# Substitutions in a minibinder against an Escherichia coli DUF2686 protein

The starting design is an 84-residue minibinder that lays its third strand alongside a strand of its target, a DUF2686 family protein from Escherichia coli. All structures and binding outcomes here are computed, not measured.

Target: LFAPSLAEGLRLNLFMKSPSYPVEDYTVHEITLGPGCNVPGYAGTTIGYISTLPVSQAKRWTNEQPRIDIYIDQIITVSGVANSSGFALAALLNANIGMGNDPIIGIEAYPGTAEIHAKMGYKVIPGDEDAKLKRMTLQPSSLPELFELKNGEWNYIGK

Starting design: MEYRVFIFEDGELDTSSPLSRGDELLSLEEVVEAFREFLATPESERSAIVLVVDGPNVRSVKLFRAGRRERVEAFLRRLEAAAR

Co-folded model of the target and the binder:
Amino acid sequence: LFAPSLAEGLRLNLFMKSPSYPVEDYTVHEITLGPGCNVPGYAGTTIGYISTLPVSQAKRWTNEQPRIDIYIDQIITVSGVANSSGFALAALLNANIGMGNDPIIGIEAYPGTAEIHAKMGYKVIPGDEDAKLKRMTLQPSSLPELFELKNGEWNYIGK
Amino acid sequence: MEYRVFIFEDGELDTSSPLSRGDELLSLEEVVEAFREFLATPESERSAIVLVVDGPNVRSVKLFRAGRRERVEAFLRRLEAAAR
Repeated sequence: LFAPSLAEGLRLNLFMKSPSYPVEDYTVHEITLGPGCNVPGYAGTTIGYISTLPVSQAKRWTNEQPRIDIYIDQIITVSGVANSSGFALAALLNANIGMGNDPIIGIEAYPGTAEIHAKMGYKVIPGDEDAKLKRMTLQPSSLPELFELKNGEWNYIGK
Repeated sequence: MEYRVFIFEDGELDTSSPLSRGDELLSLEEVVEAFREFLATPESERSAIVLVVDGPNVRSVKLFRAGRRERVEAFLRRLEAAAR
């Protein structure tokens, strides 16, 4: 519980990232299945990591692009947990500082992956339909079949 | 949400500053005050500041290394807006 153990944990999480990843500008989110989790056998278990950057440091996003409030640089979730990506996004939204009541998440989809992200509700921004790296957005409030905001808390409800 | 603020001598991230709040749980308003205090001293040139946010399903860690005054100031403005 002493500060060195926290610093060691932070260094280990940051070390797992790409060598080109900017260390000082991101927030690292460790996602766990908490006491009230809906996935038996995984309560208290880390199921993923998300790294986010301030929007001002999302280099390919300009004022002329659709608004985003959260830029996800990297997301890694376990493959053996159904809906782990959706759960991780809801947990990220609940850890929100300064994003407001209706955040929009932005990503850059690697070549050939846009369809995978589209299944989660991401939409390619206008102008990137033929880009190698497609910028995509997701607004949870526009996807009530996948995300629910109840009593100030986001939940993933997709199947 | 539970908040903690840690301030470490930079380069090691294991040597705590006297300004660090450590394991003390803070309100969001107290986080704002901790960041203001950090920025008001020369400490911001020598020390890293870390915000840890704990929720039921997430631990979020935001790190600013020494010498990131402008970036810390921008983050403080976001904290202040969130605390309103």

Binder Asn57, Arg59 and Val61 pair backbone to backbone with target Thr32, Glu30 and Val28. From the binder's third helix, Arg71 reaches target Glu24 and Asp25, while Leu79 rests against target Ile97.

Each variant is built on the template, the best design so far, and is discarded unless it improves on it. Residues belong to the binder unless marked as the target's.

## Methionine 1 to isoleucine, leucine 63 to lysine

What follows from branching the first residue and charging the third strand?

Prediction: Binding is much less likely, and the model finds no reliable pose. Template Met1 touches target Asn94 and Ala95, and Leu63 meets target Leu10. Lysine may suit that hydrophobic neighbour poorly, though either substitution could be responsible.

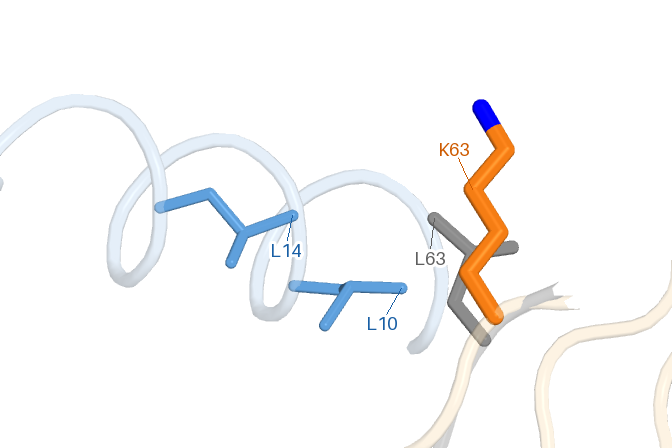
Leucine 63 to lysine on the template's pose, with the old side chain gray, the new orange, and target Leu10 and Leu14 blue. These views use one predicted model apiece and draw its polar contacts as dashes; only those that persist from model to model count as bonds in the text.

## Arginine 21 to glycine, valine 31 to alanine

Do smaller residues in a loop and the first helix matter?

Prediction: By the model, this variant is more likely to bind, and it becomes the template. Neither position steadily touches the target, before or after, so the effect seems indirect. The binder shifts, bringing Val53 and Phe75 against target Ile97 and letting Lys62 hydrogen-bond to the target's Glu24 backbone.

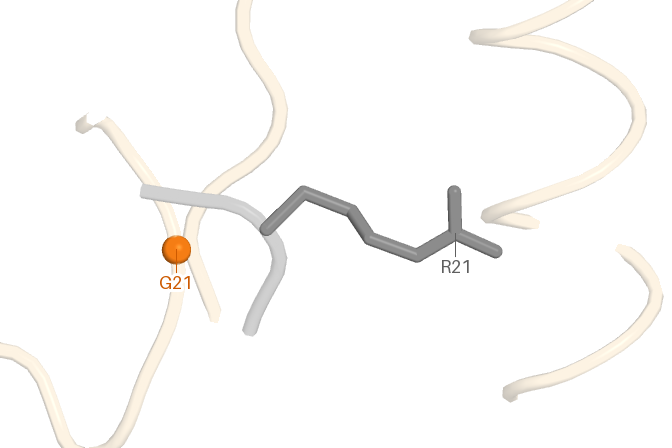
Arginine 21 to glycine, with no target residue close enough to draw.

## Leucine 13 to valine, arginine 71 to histidine

What about shorter side chains in a loop and the third helix?

Prediction: The model makes binding less likely. Val13 gains contact with target Leu10, but His71 only grazes target Asp25. Short and mostly neutral, it loses arginine's salt bridges to target Glu24 and Asp25, probably the greater effect.

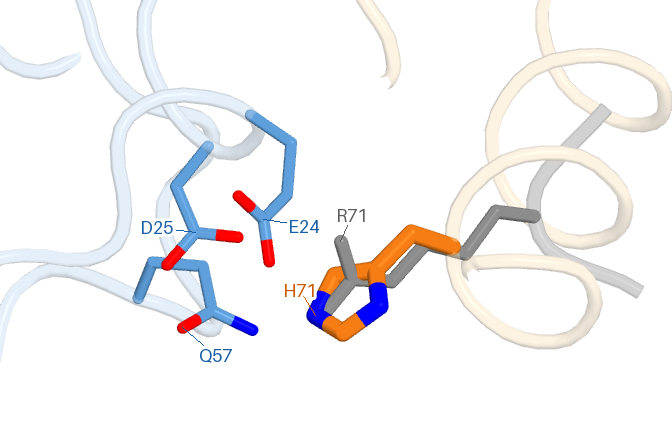
Arginine 71 to histidine, with target Glu24, Asp25 and Gln57.

## Arginine 59 to asparagine, lysine 62 to histidine

Can polar residues replace two positive charges on the pairing strand?

Prediction: The modelled chance of binding falls sharply. Asn59 keeps the backbone pairing with target Glu30 and adds a hydrogen bond, while His62 bonds to target Thr27 instead of Glu24. But the binder moves, and Val53 and Phae75 leave target Ile97, a loss the new bonds apparently cannot repay.

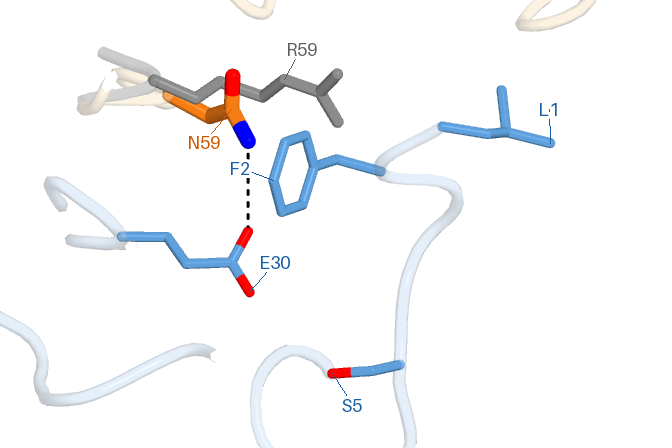
Arginine 59 to asparagine, with target Phe2, Ser5 and Glu30.

## Asparagine 57 to aspartate, arginine 59 to phenylalanine, lysine 62 to glutamate

How does this stretch take two acids and an aromatic ring?

Prediction: The variant is far less likely to bind, with no dependable modelled pose. Template Asn57, Arg59 and Lys62 hydrogen-bond to target Thr32, Glu30 and Glu24 respectively. The target's acids may repel the added negative charge.

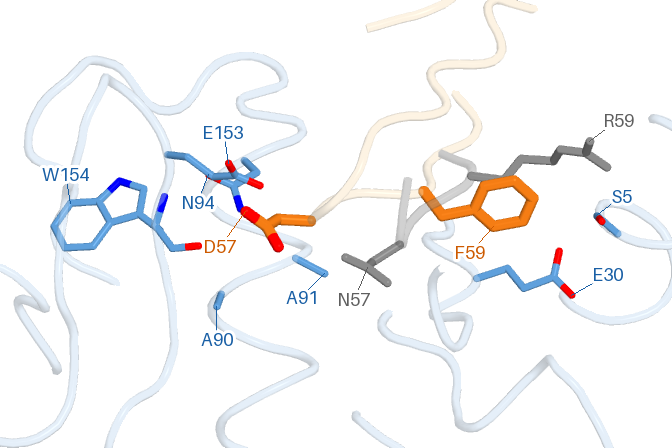
Arginine 59 to phenylalanine and asparagine 57 to aspartate on the template's pose, with target Glu30 and Asn94.

## Threonine 15 to leucine, arginine 68 to asparagine, arginine 71 to serine

What if a loop gains leucine and two arginines become neutral?

Prediction: Binding becomes less likely in the model. Leu15 brushes target Leu6 and Ala7 instead of Ala3. Asn68 and Ser71 give up the salt bridges to target Glu24 and Asp25, again suggesting that this patch favors positive partners.

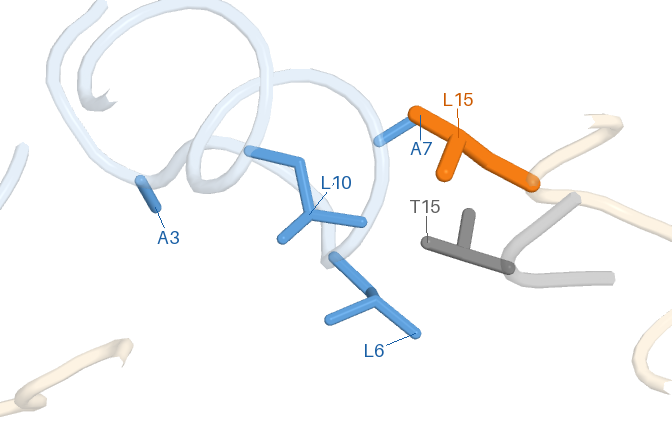
Threonine 15 to leucine, with target Ala3, Leu6 and Ala7.

## Serine 60 to alanine, lysine 62 to arginine

Does the pairing strand respond to losing a hydroxyl and exchanging one base for another?

Prediction: The model rates this variant less likely to bind. Arg62 preserves lysine's contacts. Ala60 still touches target His29 but cannot hydrogen-bond to it, a plausible cause, although the pose also shifts.

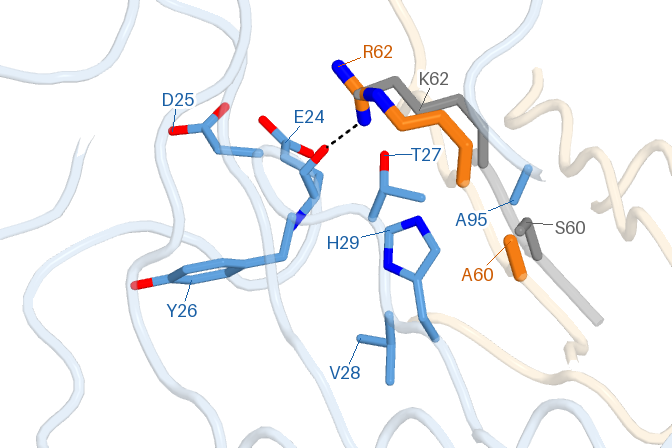
Serine 60 to alanine and lysine 62 to arginine, with target Glu24, Thr27 and His29.

## Arginine 59 to isoleucine, arginine 68 to aspartate

What happens when a strand arginine turns hydrophobic and a loop arginine acidic?

Prediction: Binding is far less likely, and the model cannot place the binder with confidence. Arg59 pairs through its backbone, as isoleucine could too. Suspicion falls more on Asp68, which puts a like charge where arginine bridges to target Glu24.

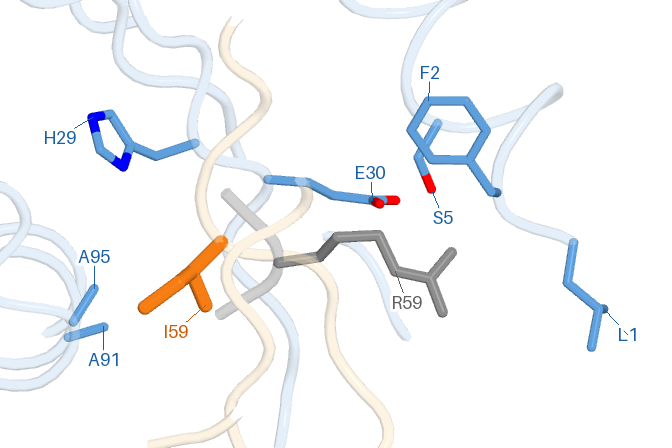
Arginine 59 to isoleucine on the template's pose, with target Phe2, His29 and Glu30.

## Valine 58 to glycine, serine 60 to isoleucine, arginine 65 to glutamine

Can bulk move along the strand while the next loop loses a charge?

Prediction: Computed binding is much less likely, with no trustworthy pose. Glycine removes the side chain lying against target Ile31 and Ala95, isoleucine lacks a hydroxyl for target His29, and glutamine removes a charge beside target Glu24. Each may contribute.

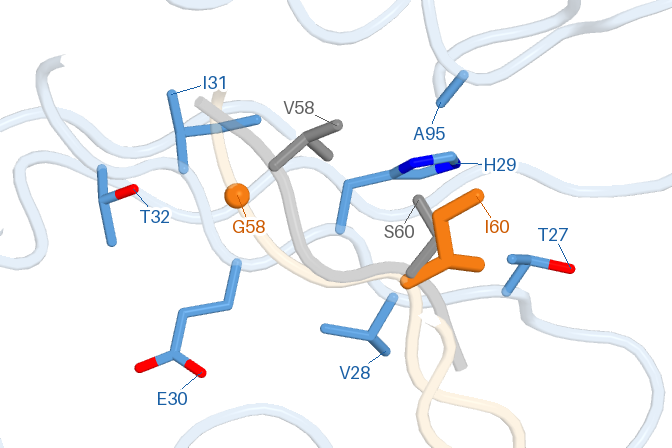
Serine 60 to isoleucine and valine 58 to glycine, with target His29, Ile31 and Ala95.

## Valine 52 to threonine, valine 58 to glycine, serine 60 to proline

How do threonine, glycine and proline fare in the sheet?

Prediction: They leave binding far less likely and the modelled pose uncertain. Thr52 adds polarity where valine meets target Phe2. Flexible glycine and proline, which lacks a backbone NH, probably destabilize the strand facing target His29 and Ile31.

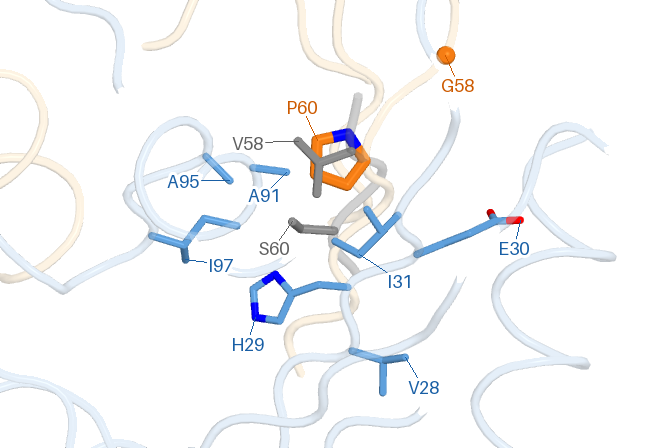
Serine 60 to proline and valine 58 to glycine on the template's pose, with target His29 and Ile31.

## Methionine 1 to leucine, proline 56 to tyrosine, serine 60 to asparagine

What comes of two loop substitutions and a strand amide?

Prediction: This variant is much less likely to bind, by the model. Tyr56 reaches target Pro35, and Asn60 still hydrogen-bonds to target His29. However, Leu1 loses target Asn94 and Ala95, and a shift takes Val53 and Phe75 off target Ile97. Lost packing may dominate.

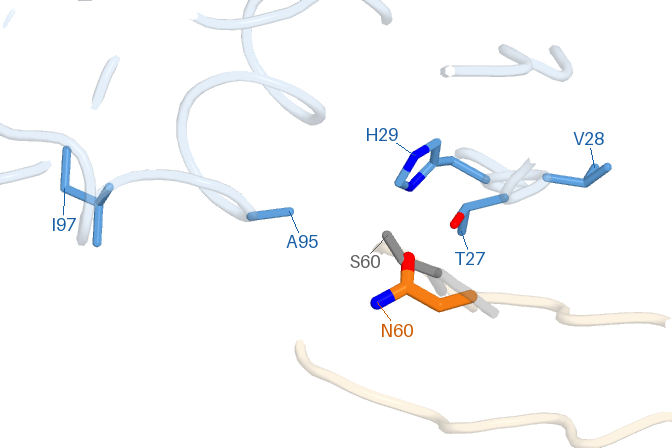
Serine 60 to asparagine, with target His29, Ala95 and Ile97.

## Methionine 1 to glutamate, threonine 15 to aspartate

Do acids suit the chain's start and an early loop?

Prediction: The model finds binding far less likely and offers no convincing pose. Glutamate replaces the methionine lying on target Asn94 and Ala95, and aspartate replaces a threonine grazing target Ala3. Neither of these contacts offers a compensating charge, which may explain the result.

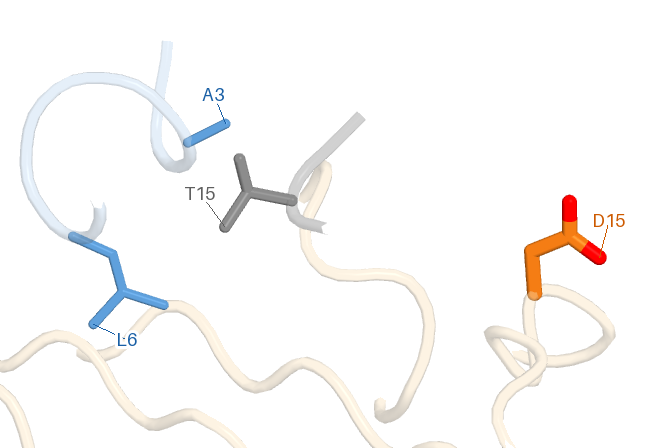
Threonine 15 to aspartate on the template's pose, with target Ala3 and Leu6.

## Serine 60 to alanine, arginine 68 to glutamate

What if alanine in the strand accompanies a reversed loop charge?

Prediction: The computed likelihood of binding drops steeply, leaving no reliable pose. The hydroxyl for target His29 is gone, and Glu68 presumably repels target Glu24, arginine's salt-bridge partner.

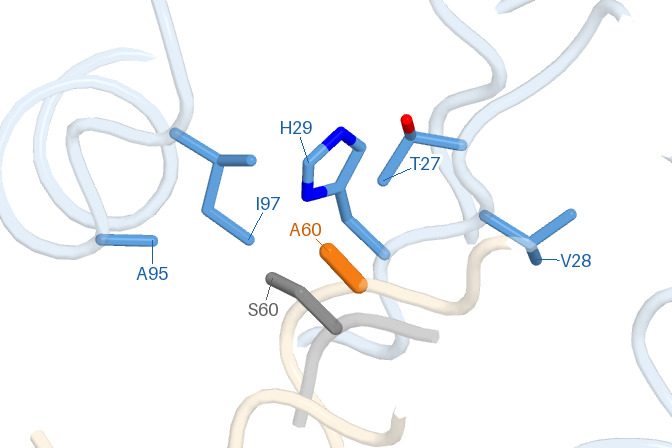
Serine 60 to alanine on the template's pose, with target Thr27 and His29.

## Valine 58 to proline, lysine 62 to arginine, alanine 82 to arginine

How do the third strand and helix take a proline and two arginines?

Prediction: Binding is much less likely, with the model unsure of the placement. Proline may distort the strand where valine meets target Ile31 and Ala95. Arg62, or Arg82 where alanine skims target Asn96 and Asn101, could also contribute.

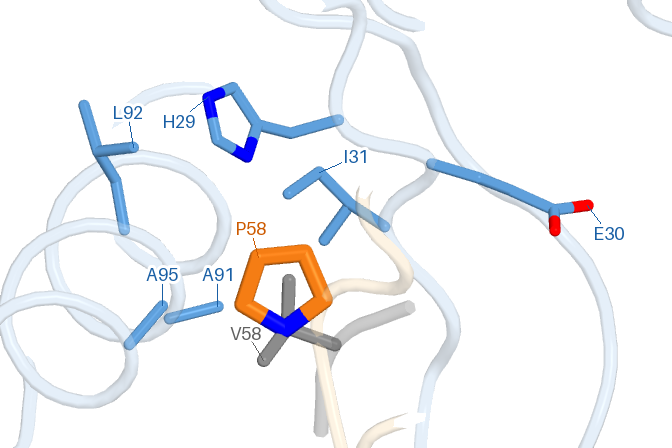
Valine 58 to proline, with target Ile31 and Ala95.

## Phenylalanine 6 to proline, leucine 63 to arginine

Can proline and arginine replace hydrophobic residues in the first and third strands?

Prediction: By the model, binding is far less likely, and no credible pose emerges. In this template Phe6 meets target Phe2, and Leu63 meets target Val23. Both nonpolar contacts are probably compromised, and proline may disturb the fold.

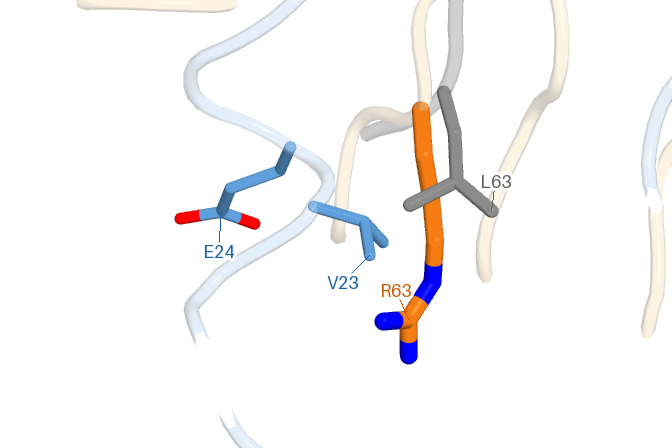
Leucine 63 to arginine on the template's pose, with target Val23 and Glu24.

## Leucine 13 to isoleucine, leucine 79 to methionine

What does reshaping hydrophobic residues in a loop and the third helix do?

Prediction: The model judges binding more likely, so both substitutions enter the template. Ile13 brushes target Leu10, Met79 keeps leucine's contact with target Ile97, and Lys62 gains contacts with target Tyr26. Flexible methionine may fit better, but neither substitution is tested alone.

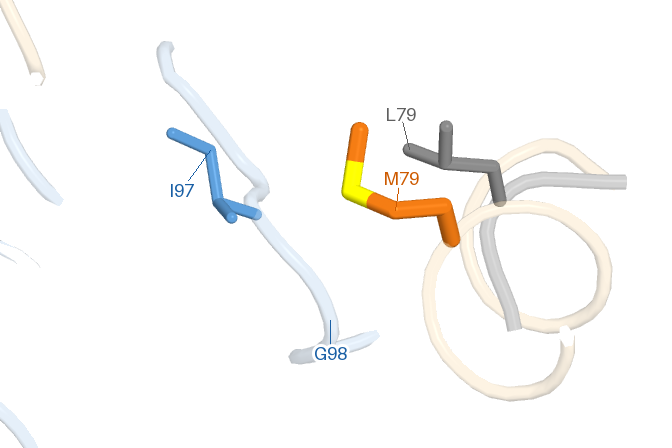
Leucine 79 to methionine, with target Ile97 and Gly98.

## Asparagine 57 to aspartate, serine 60 to proline, valine 61 to threonine

How do an acid, a proline and a threonine affect the pairing segment?

Prediction: Modelled binding becomes far less likely, with no settled pose. Template Asn57, Ser60 and Val61 hydrogen-bond to target Thr32, His29 and Val28 respectively. Proline plausibly disrupts this run, though its share is not isolated.

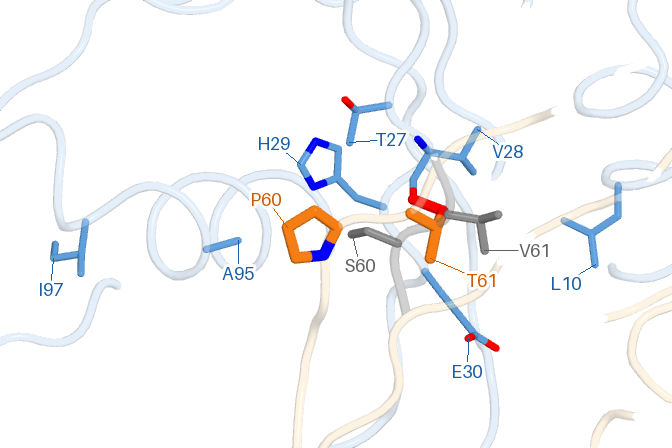
Valine 61 to threonine and serine 60 to proline, with target Val28 and His29.

## Isoleucine 13 to leucine, aspartate 23 to glutamate, aspartate 54 to glutamate

What if leucine returns and acids in a loop and the second strand lengthen?

Prediction: The variant is more likely to bind, by the model, and becomes the template. None of the new residues steadily touches the target, so their contacts do not explain the gain. Elsewhere, Arg65 settles against target Glu24 and Arg71 against target Gln57, while Lys62 leaves target Tyr26.

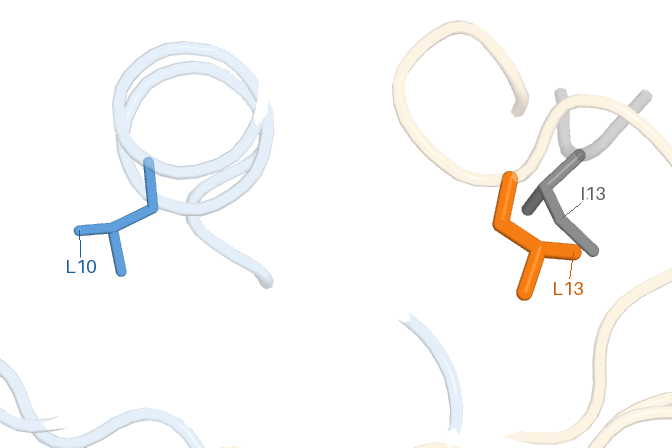
Isoleucine 13 to leucine, with target Leu10.

## The resulting design and its target

This last template is the best overall, predicted to be far more likely to bind than the start. It carries arginine 21 to glycine, aspartate 23 to glutamate, valine 31 to alanine, aspartate 54 to glutamate and leucine 79 to methionine.

Final design: MEYRVFIFEDGELDTSSPLSGGEELLSLEEAVEAFREFLATPESERSAIVLVVEGPNVRSVKLFRAGRRERVEAFLRRMEAAAR

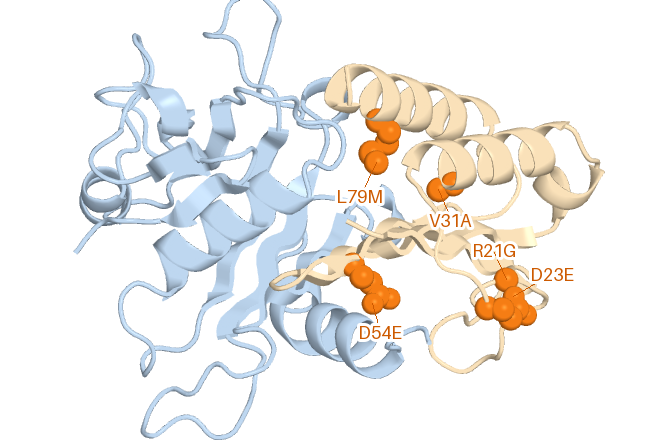
The final complex, target pale blue and binder pale orange, with side chains that differ from the start as orange spheres.

What, then, does this target want? The predictions favor a regular strand, with binder positions 57, 59 and 61 pairing with target Thr32, Glu30 and Val28. Between them, hydrophobic Val58 covers target Ile31 and Ala95, and small, polar Ser60 hydrogen-bonds to target His29.

Around that strand, they favor long, positive side chains at binder positions 62, 65, 68 and 71, facing target Glu24 and Asp25. They also favor hydrophobic ones at 53, 75 and 79 around target Ile97, and methionine at 1 against target Asn94 and Ala95.

The predictions disfavor proline or glycine in the pairing strand, acids facing the acidic patch, and charges in place of nonpolar contacts. Because the substitutions come in groups, each of these preferences remains an inference.